# Mutating a minibinder against bleomycin resistance protein

The target is bleomycin resistance protein.

Target sequence: MTDHAAPNLPSRDLDVTVAFYAAFGFEVAYRDDGWLVMHRGGLRLEFFAFPDLVPEHSSFMCSVRVDDVDELYGRIRQTGVVESDAGFPRLHPVRRQPWGQRAGFLIDPDGTQLNLIENVS

Starting binder sequence: SGKYKGLNAEEKMKAMNEVIALLREAKANFDGKSDEEVEAAIEEGERLLEEIEAESEAEIEAVLAIVHLIFNLEHRLKVRRR

Predicted complex (target, then binder):
């Protein structure tokens, strides 16, 4: 095993979280009543039960760094998540950001912002 | 040149921290702020994002924090206007 860290993110309903992330390729690696671990290739996300979370008040954020950000973004779009300025969930399109990274953004059902960032090589 | 152009590293972090504070205040007091007050905070954040030359890891993380705050405030404005 290689040293690593994994984000711990909130979920108001772990069943909803499983269904959401599985739709674009995450798979459950561990699940109990209060904890969920999902993988997509080398990506690992962990979720904890937070039934009282108010998505509009959430400050949770995580960067997801991938070689092919367009592929990941496209898979999320194919599940029916819309590009919009409001709503949980929603997408913000991939573009070359003013600071130089190619990035898009997913706001998940619980208001968590995933920064979808293209790796440089 | 713009307000956030040509800054050295110390000036960039100071500017980003001030904009983060402005946006956090707008988020914390959203219910008591007019749409115009919230929009002004968003516009300041957007101006910074367009002009800043974020280079260091700390500067990139600060930029992402600003994006997060703007997206939250935009959502809340749109919902309130319904």

All structures and binding outcomes here are computed predictions rather than experimental measurements.

## Isoleucine 60 to phenylalanine, phenylalanine 71 to glutamine, lysine 78 to asparagine

Problem: The starting design is the reference for comparison. On its third helix, Ile60 touches target Trp99, Phe71 lies against target His92 and Phe105, and Lys78 meets target Ala86. Would these mutations be worth keeping?

Solution: No, predicted binding declines. The contacts persist, and Phe60 also reaches target Gln101, so the contact pattern does not explain the loss.

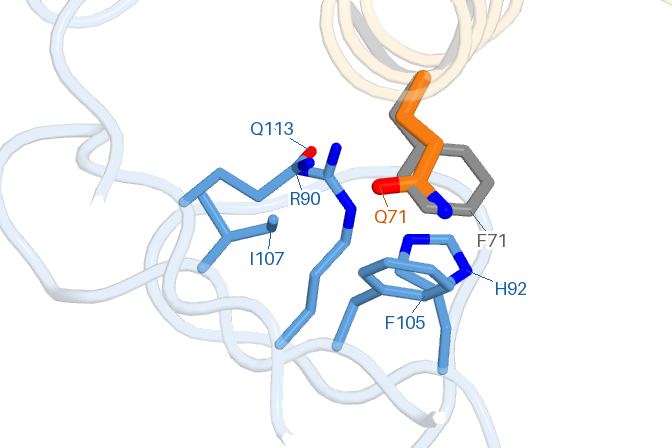
Phenylalanine 71 to glutamine, with the old side chain gray, the new one orange, and target residues including His92 and Phe105 blue. Here and below, any dashes link polar atoms that lie close in one sampled model; the text follows the consensus of the predictions, so the two can differ.

## Alanine 54 to glutamate, glutamate 61 to arginine, arginine 82 to isoleucine

Problem: Binder Glu61, on the third helix, forms a salt bridge with target Arg65. In the binder's loops, Ala54 grazes target Trp99 and Arg82 has no stable partner. Would this variant hurt the binder's grip?

Solution: Yes, predicted binding is far weaker, and no reliable bound structure emerges. Arg61 may repel target Arg65, though its effect is not isolated.

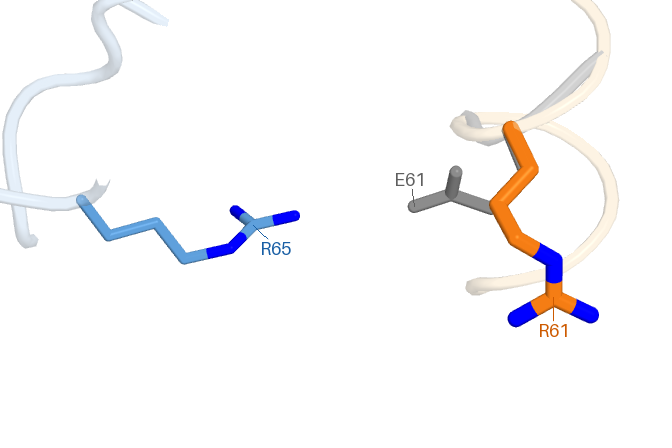
Glutamate 61 to arginine, overlaid on the reference's pose beside target Arg65.

## Alanine 54 to glycine, leucine 64 to arginine

Problem: Binder Ala54 brushes target Trp99, while Leu64, on the third helix, rests against target Asn115. Does binding get worse or better with this variant?

Solution: Much worse, the prediction says, with no dependable placement on the target. A long, charged arginine may fit poorly where leucine sits, and glycine may loosen the loop.

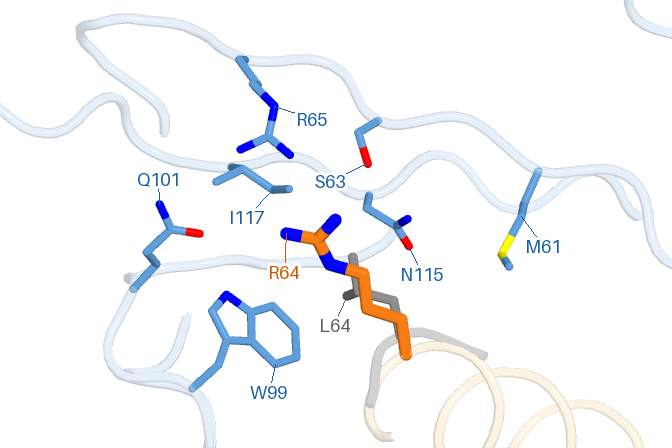
Leucine 64 to arginine, among target residues including Arg65, Asn115 and Ile117.

## Lysine 27 to alanine, histidine 75 to aspartate

Problem: Binder Lys27, on the first helix, touches target His57 and hydrogen-bonds to the backbone of target Ser58. Binder His75, on the third, touches target Ala86 and Phe88 and hydrogen-bonds to target Glu56 and the Gly87 backbone. Is binding up, down or flat after these mutations?

Solution: Down, as modelled. Asp75 gains a salt bridge with target Arg90, but Ala27 loses contact and the histidine's hydrogen bonds disappear. Those losses may outweigh the gains in this combination.

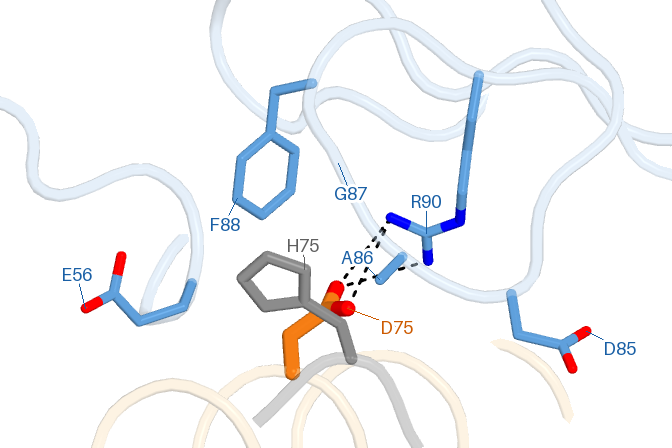
Histidine 75 to aspartate, near target Glu56, Phe88 and Arg90.

## Lysine 27 to arginine, asparagine 72 to arginine

Problem: Binder Lys27 and third-helix Asn72 hydrogen-bond to the target backbone at Ser58 and Glu56, respectively. Would two arginines make the binder better?

Solution: Probably not; predicted binding is worse. Arg27 bonds to target Ser58 and Ser59, Arg72 switches to the backbone of target Gly111, and binder Arg76 gains a salt bridge with target Glu56. These plausible contacts leave the decline unexplained.

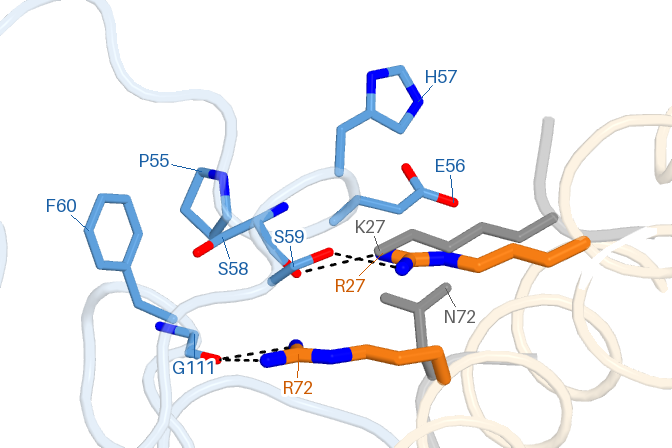
Lysine 27 and asparagine 72 to arginine, near target Glu56, Ser58, Ser59 and Gly111.

## Glutamate 50 to aspartate, arginine 76 to histidine

Problem: Binder Glu50, on the second helix, skims target Pro98, and Arg76, on the third, leans on target Glu56. If we introduce these mutations, should we expect improvement?

Solution: No, expect a steep decline, with the bound arrangement left uncertain. Both side chains shorten, and histidine is mostly neutral, so it may suit acidic Glu56 less well.

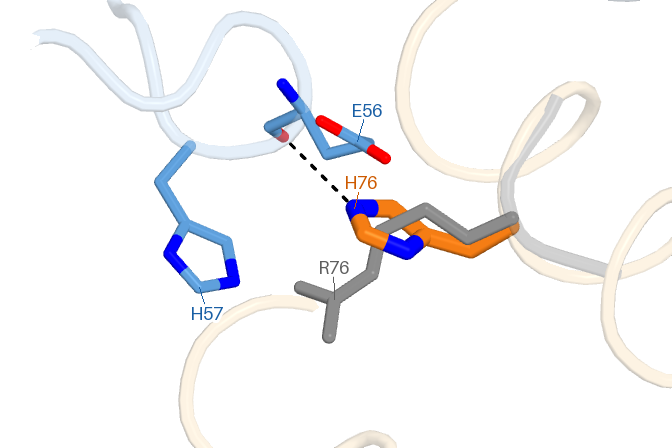
Arginine 76 to histidine, beside target Glu56 and His57.

## Leucine 64 to methionine, arginine 82 to tyrosine

Problem: Binder Leu64 contacts target Asn115, while the terminal Arg82 makes no lasting contact. If these mutations were adopted, would they be worth keeping?

Solution: No, computed binding declines. Met64 keeps target Asn115 and adds Trp99, but binder Glu61 loses its salt bridge with target Arg65. The extra packing may not repay that loss.

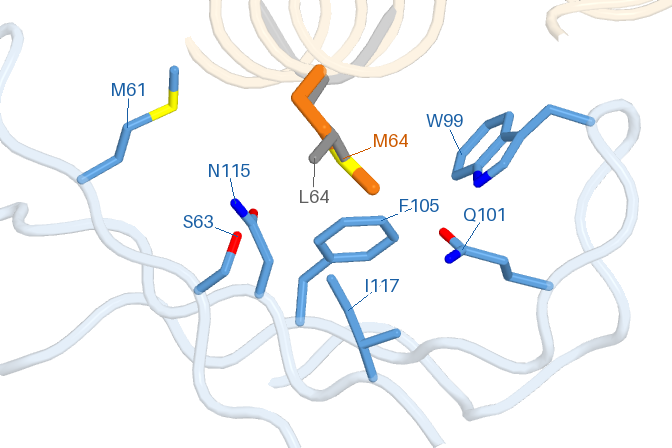
Leucine 64 to methionine, near target Trp99, Phe105 and Asn115.

## Phenylalanine 71 to glutamine, arginine 82 to leucine

Problem: Binder Phe71 rests on target His92 and Phe105, and its backbone hydrogen-bonds to target Arg90. Binder Arg82 has no regular partner. Would this variant hurt the grip?

Solution: Yes, it is predicted to weaken binding, and its placement is unreliable. Both variants containing Gln71 fare worse, suggesting that this aromatic patch prefers a ring to a polar amide, although neither isolates the mutation.

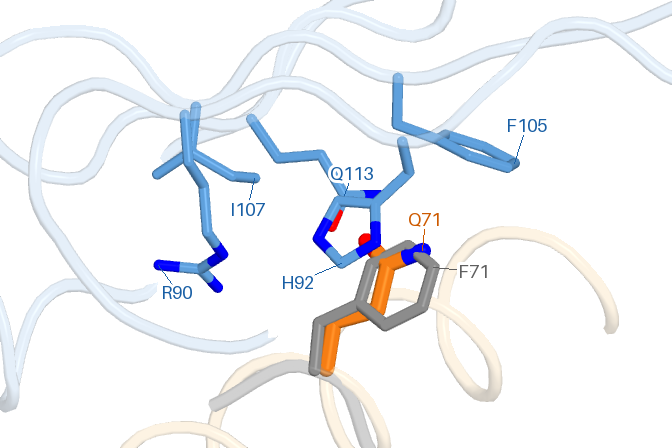
Phenylalanine 71 to glutamine, near target Arg90, His92 and Phe105.

## Glutamate 50 to leucine, phenylalanine 71 to tyrosine, arginine 76 to proline

Problem: Binder Glu50 grazes target Pro98, Phe71 meets target His92 and Phe105, and Arg76 touches target Glu56. Does this variant bind worse or better?

Solution: Far worse, by prediction, and no convincing complex forms. Proline lacks the backbone hydrogen needed within a helix and may distort this one, so tyrosine cannot be judged separately.

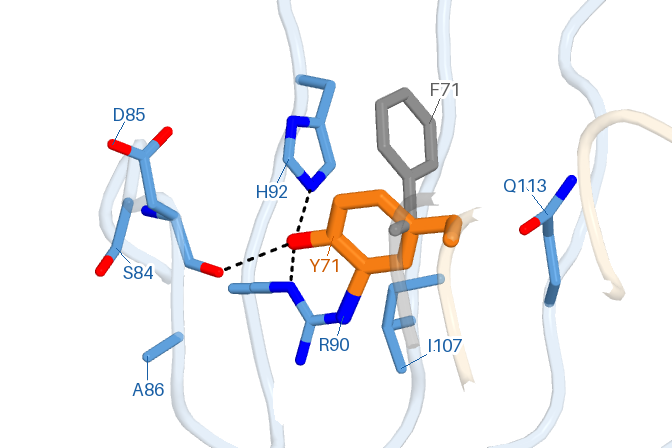
Phenylalanine 71 to tyrosine, near target Asp85, Arg90 and His92.

## Lysine 27 to alanine, glutamate 53 to lysine, asparagine 72 to lysine

Problem: Binder Lys27 contacts target His57 and Ser58, loop residue Glu53 has no stable partner, and Asn72 bonds to the backbone of target Glu56. Up, down or flat: where does binding go?

Solution: Up, as predicted, and this variant becomes the reference. Lys72 hydrogen-bonds to target Ser59 and the Ser58 backbone. Ala27 and Lys53 make no lasting contact, and binder His75 lets go of target Glu56. Lysine at 72 may take over the anchoring role of Lys27, but the gain belongs to the three mutations together.

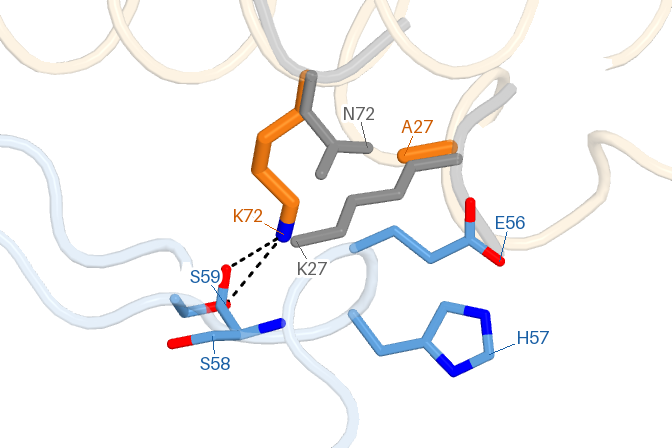
Asparagine 72 to lysine and lysine 27 to alanine, beside target Glu56 through Ser59.

## Isoleucine 60 to leucine, histidine 75 to aspartate

Problem: In the new reference, Ile60 only brushes target Gln101, while His75 contacts target Ala86, Gly87 and Phe88. Would these mutations make the binder better?

Solution: Probably, yes; predicted binding improves, and both join the reference. Leu60 settles against target Gln101. Asp75 touches target Glu56 and Phe88 and forms a salt bridge with target Arg90. Binder Lys72 trades target Ser59 for backbone bonds to Pro55 and Gly111, and binder Ala54 gains a backbone bond with target Trp99.

Asp75 also appears in an earlier losing variant, so its value may depend on its neighbors, perhaps the positive Lys72 one helical turn away.

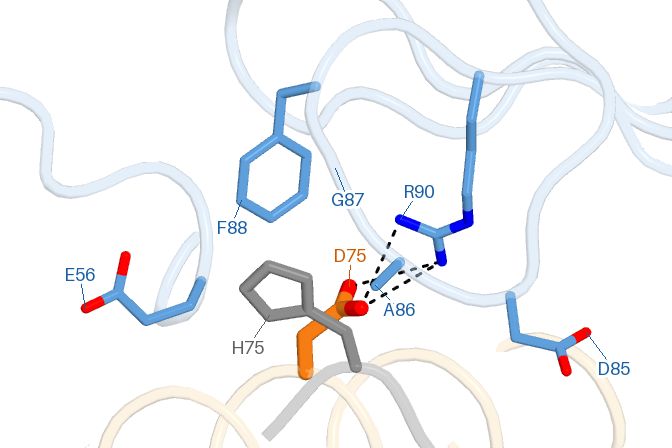
Histidine 75 to aspartate, with target Glu56, Phe88 and Arg90.

## Lysine 72 to arginine, valine 79 to histidine

Problem: Binder Lys72 bonds to the target backbone at Pro55, Ser58 and Gly111. Val79, further along the same helix, touches target Glu56. Should we expect improvement from this variant?

Solution: No, expect a decline. His79 adds a hydrogen bond to target Glu56, but Arg72 keeps only the Gly111 bond and sits near positive target Arg90. Lysine's compact tip probably fits among the backbone oxygens better than arginine's broad one.

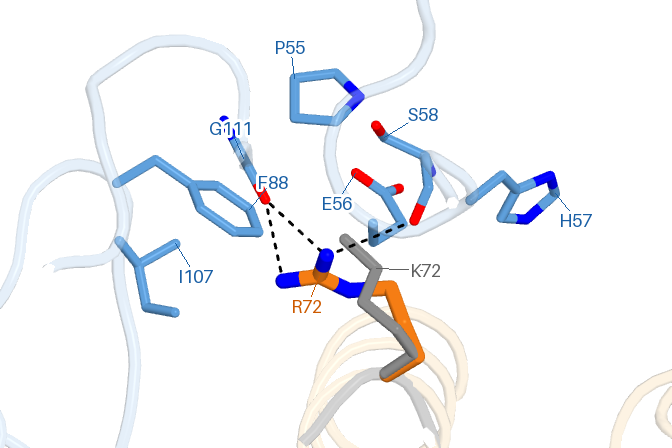
Lysine 72 to arginine, near target Pro55, Ser58 and Gly111.

## Glutamate 50 to glutamine, arginine 76 to aspartate

Problem: Binder Glu50 now rests on target Pro98, and Arg76 lies along target Glu56 and His57. Would this pair be worth keeping?

Solution: No, predicted binding falls sharply. Gln50 preserves its contact, whereas Asp76 hardly reaches either partner. A short acid near target Glu56 likely sacrifices both packing and charge attraction.

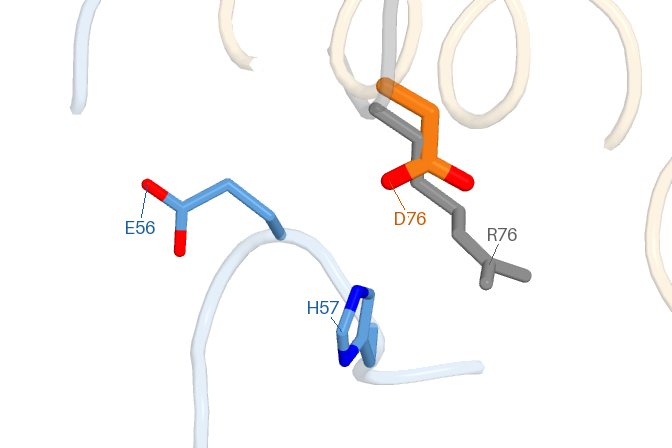
Arginine 76 to aspartate, beside target Glu56 and His57.

## Leucine 60 to glutamine, arginine 82 to glutamine

Problem: Binder Leu60 sits against target Gln101, and Arg82 remains without a stable partner. Would two glutamines hurt the binder's grip?

Solution: No, they are predicted to improve it, and both enter the reference. Gln60 still touches target Gln101 and Gln82 stays free, so the contacts do not reveal why, or which mutation matters.

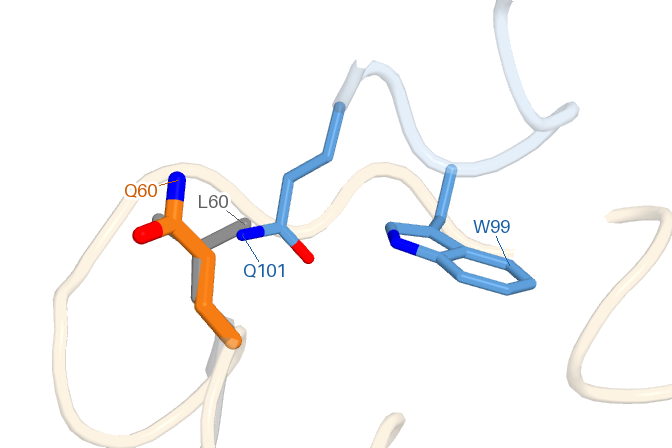
Leucine 60 to glutamine, beside target Trp99 and Gln101.

## Alanine 54 to phenylalanine, phenylalanine 71 to serine

Problem: Binder Ala54 nestles against target Trp99, their backbones hydrogen-bonded. Binder Phe71 covers target His92, Phe105 and Gln113. Does binding get worse or better?

Solution: Much worse is the prediction, with no trustworthy bound structure. Phenylalanine may crowd the loop's close approach, while serine probably leaves the aromatic patch uncovered.

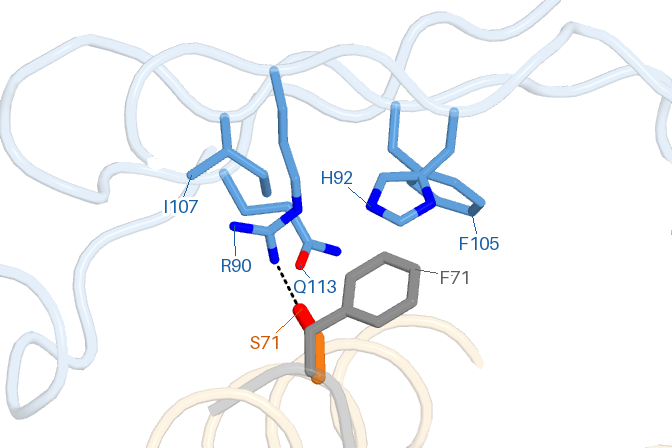
Phenylalanine 71 to serine, near target His92, Phe105 and Gln113.

## Lysine 72 to asparagine, aspartate 75 to histidine

Problem: Binder Lys72 holds the target backbone at Pro55, Ser58 and Gly111, and Asp75 pairs with target Arg90. Is binding up, down or flat after restoring both starting residues?

Solution: Far down, as computed. Asn72 bonds to the backbone of target Glu56, and His75 returns to the target's Asp85 to Phe88 loop without the salt bridge. Binder Glu74 also comes close to the like charge of target Asp85. The lysine and aspartate appear important, at least as a pair.

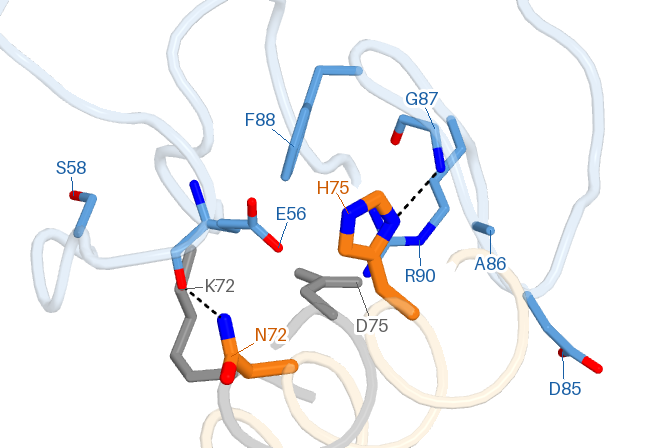
Aspartate 75 to histidine and lysine 72 to asparagine, near target Glu56, Ser58, Phe88 and Arg90.

## Lysine 14 to glutamate, isoleucine 52 to valine

Problem: Binder Lys14, on the first helix, has no lasting target contact, and loop residue Ile52 skims target Pro98 and Trp99. Would these mutations make the binder better?

Solution: Probably not; predicted binding looks about the same, and the reference stays. Glu14 remains free and Val52 keeps the same light touch, suggesting that both positions are peripheral.

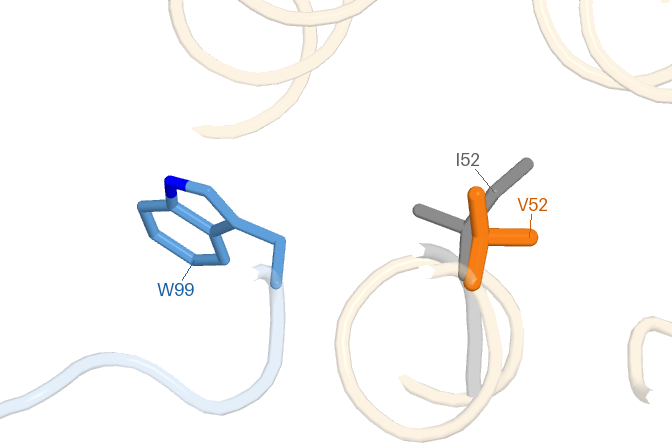
Isoleucine 52 to valine, beside target Trp99.

## Glutamate 50 to aspartate, aspartate 75 to alanine

Problem: Binder Glu50 contacts target Pro98, while Asp75 touches target Glu56 and Phe88 and pairs with target Arg90. If we shorten both, should we expect improvement?

Solution: No, expect a large decline. Asp50 scarcely reaches Pro98, and Ala75 retains only Glu56. Binder Lys72 also shifts toward target His57 and Ser59, losing its bonds to Pro55 and Ser58. Asp75 may help position that lysine, but Asp50 could contribute too, since both variants carrying it fare badly.

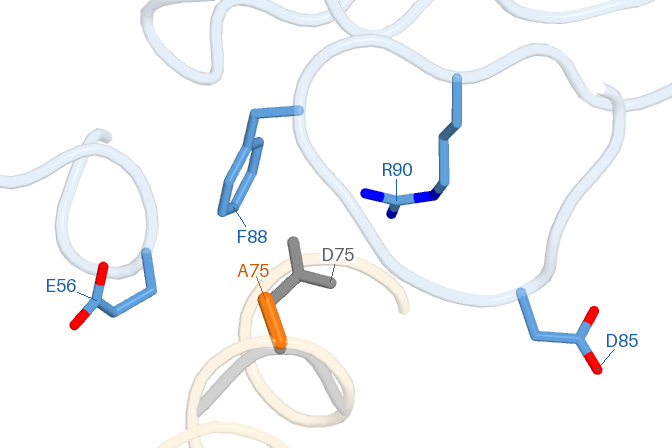
Aspartate 75 to alanine, with target Glu56, Asp85, Phe88 and Arg90.

## Glutamate 74 to arginine, lysine 78 to valine

Problem: On the binder's third helix, Glu74 has no stable partner and Lys78 touches target Ala86. Would these mutations be worth keeping?

Solution: Not especially; predicted binding barely changes, so the reference stands. Arg74 finds no partner and Val78 still meets Ala86, a contact that apparently needs no charge.

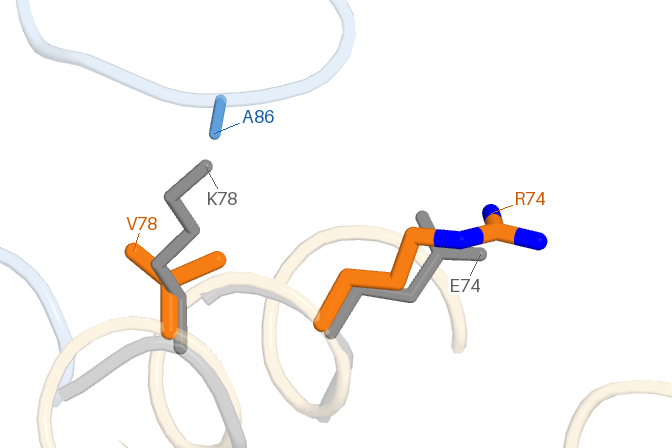
Lysine 78 to valine and glutamate 74 to arginine, with target Ala86.

## The best design and what the target favors

The best design is the variant that introduces Gln60 and Gln82, and it also carries Ala27, Lys53, Lys72 and Asp75. It is predicted to bind far better than the start, with a confidently modelled interface.

Final binder sequence: SGKYKGLNAEEKMKAMNEVIALLREAAANFDGKSDEEVEAAIEEGERLLEEIKAESEAEQEAVLAIVHLIFKLEDRLKVRRQ

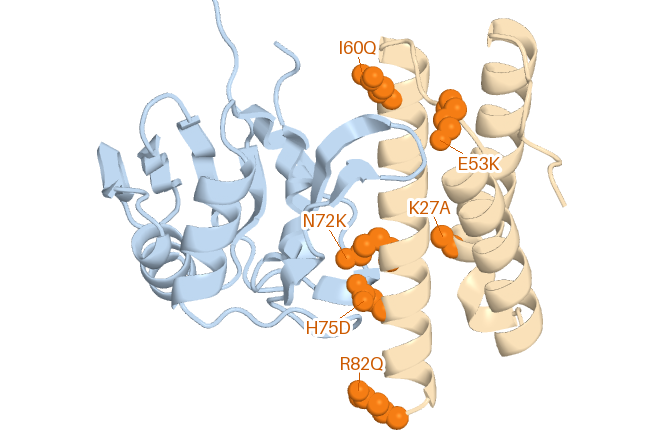
The final complex, with the target pale blue, the binder pale orange, and side chains that differ from the start as orange spheres.

The predictions favor an interface carried mainly by the binder's third helix. Toward its end, they favor lysine at 72 to bond with the target backbone, together with aspartate at 75 to pair with target Arg90, and a long, positive arginine at 76 beside target Glu56 and His57.

Earlier on that helix, they favor phenylalanine at 71 against target His92 and Phe105, leucine at 64 against target Phe105, Asn115 and Ile117, and glutamate at 61 opposite target Arg65. Polar glutamine suits position 60, beside target Gln101. Outside the helix, a small Ala54 lies close to target Trp99, and Glu50 has the length to reach target Pro98. Binder Leu49, Val63 and Val67 also surround Trp99, and binder His68 touches target Ser59, Met61 and Gln113, though no variant tests these four.

The predictions argue against arginine at binder positions 61, 64 or 72, glutamine or serine at 71, shortening Glu50, and replacing Ala54 or Arg76. Positions 14, 52, 74 and 78 look more tolerant. Because every variant combines mutations, each preference for a single position remains an inference.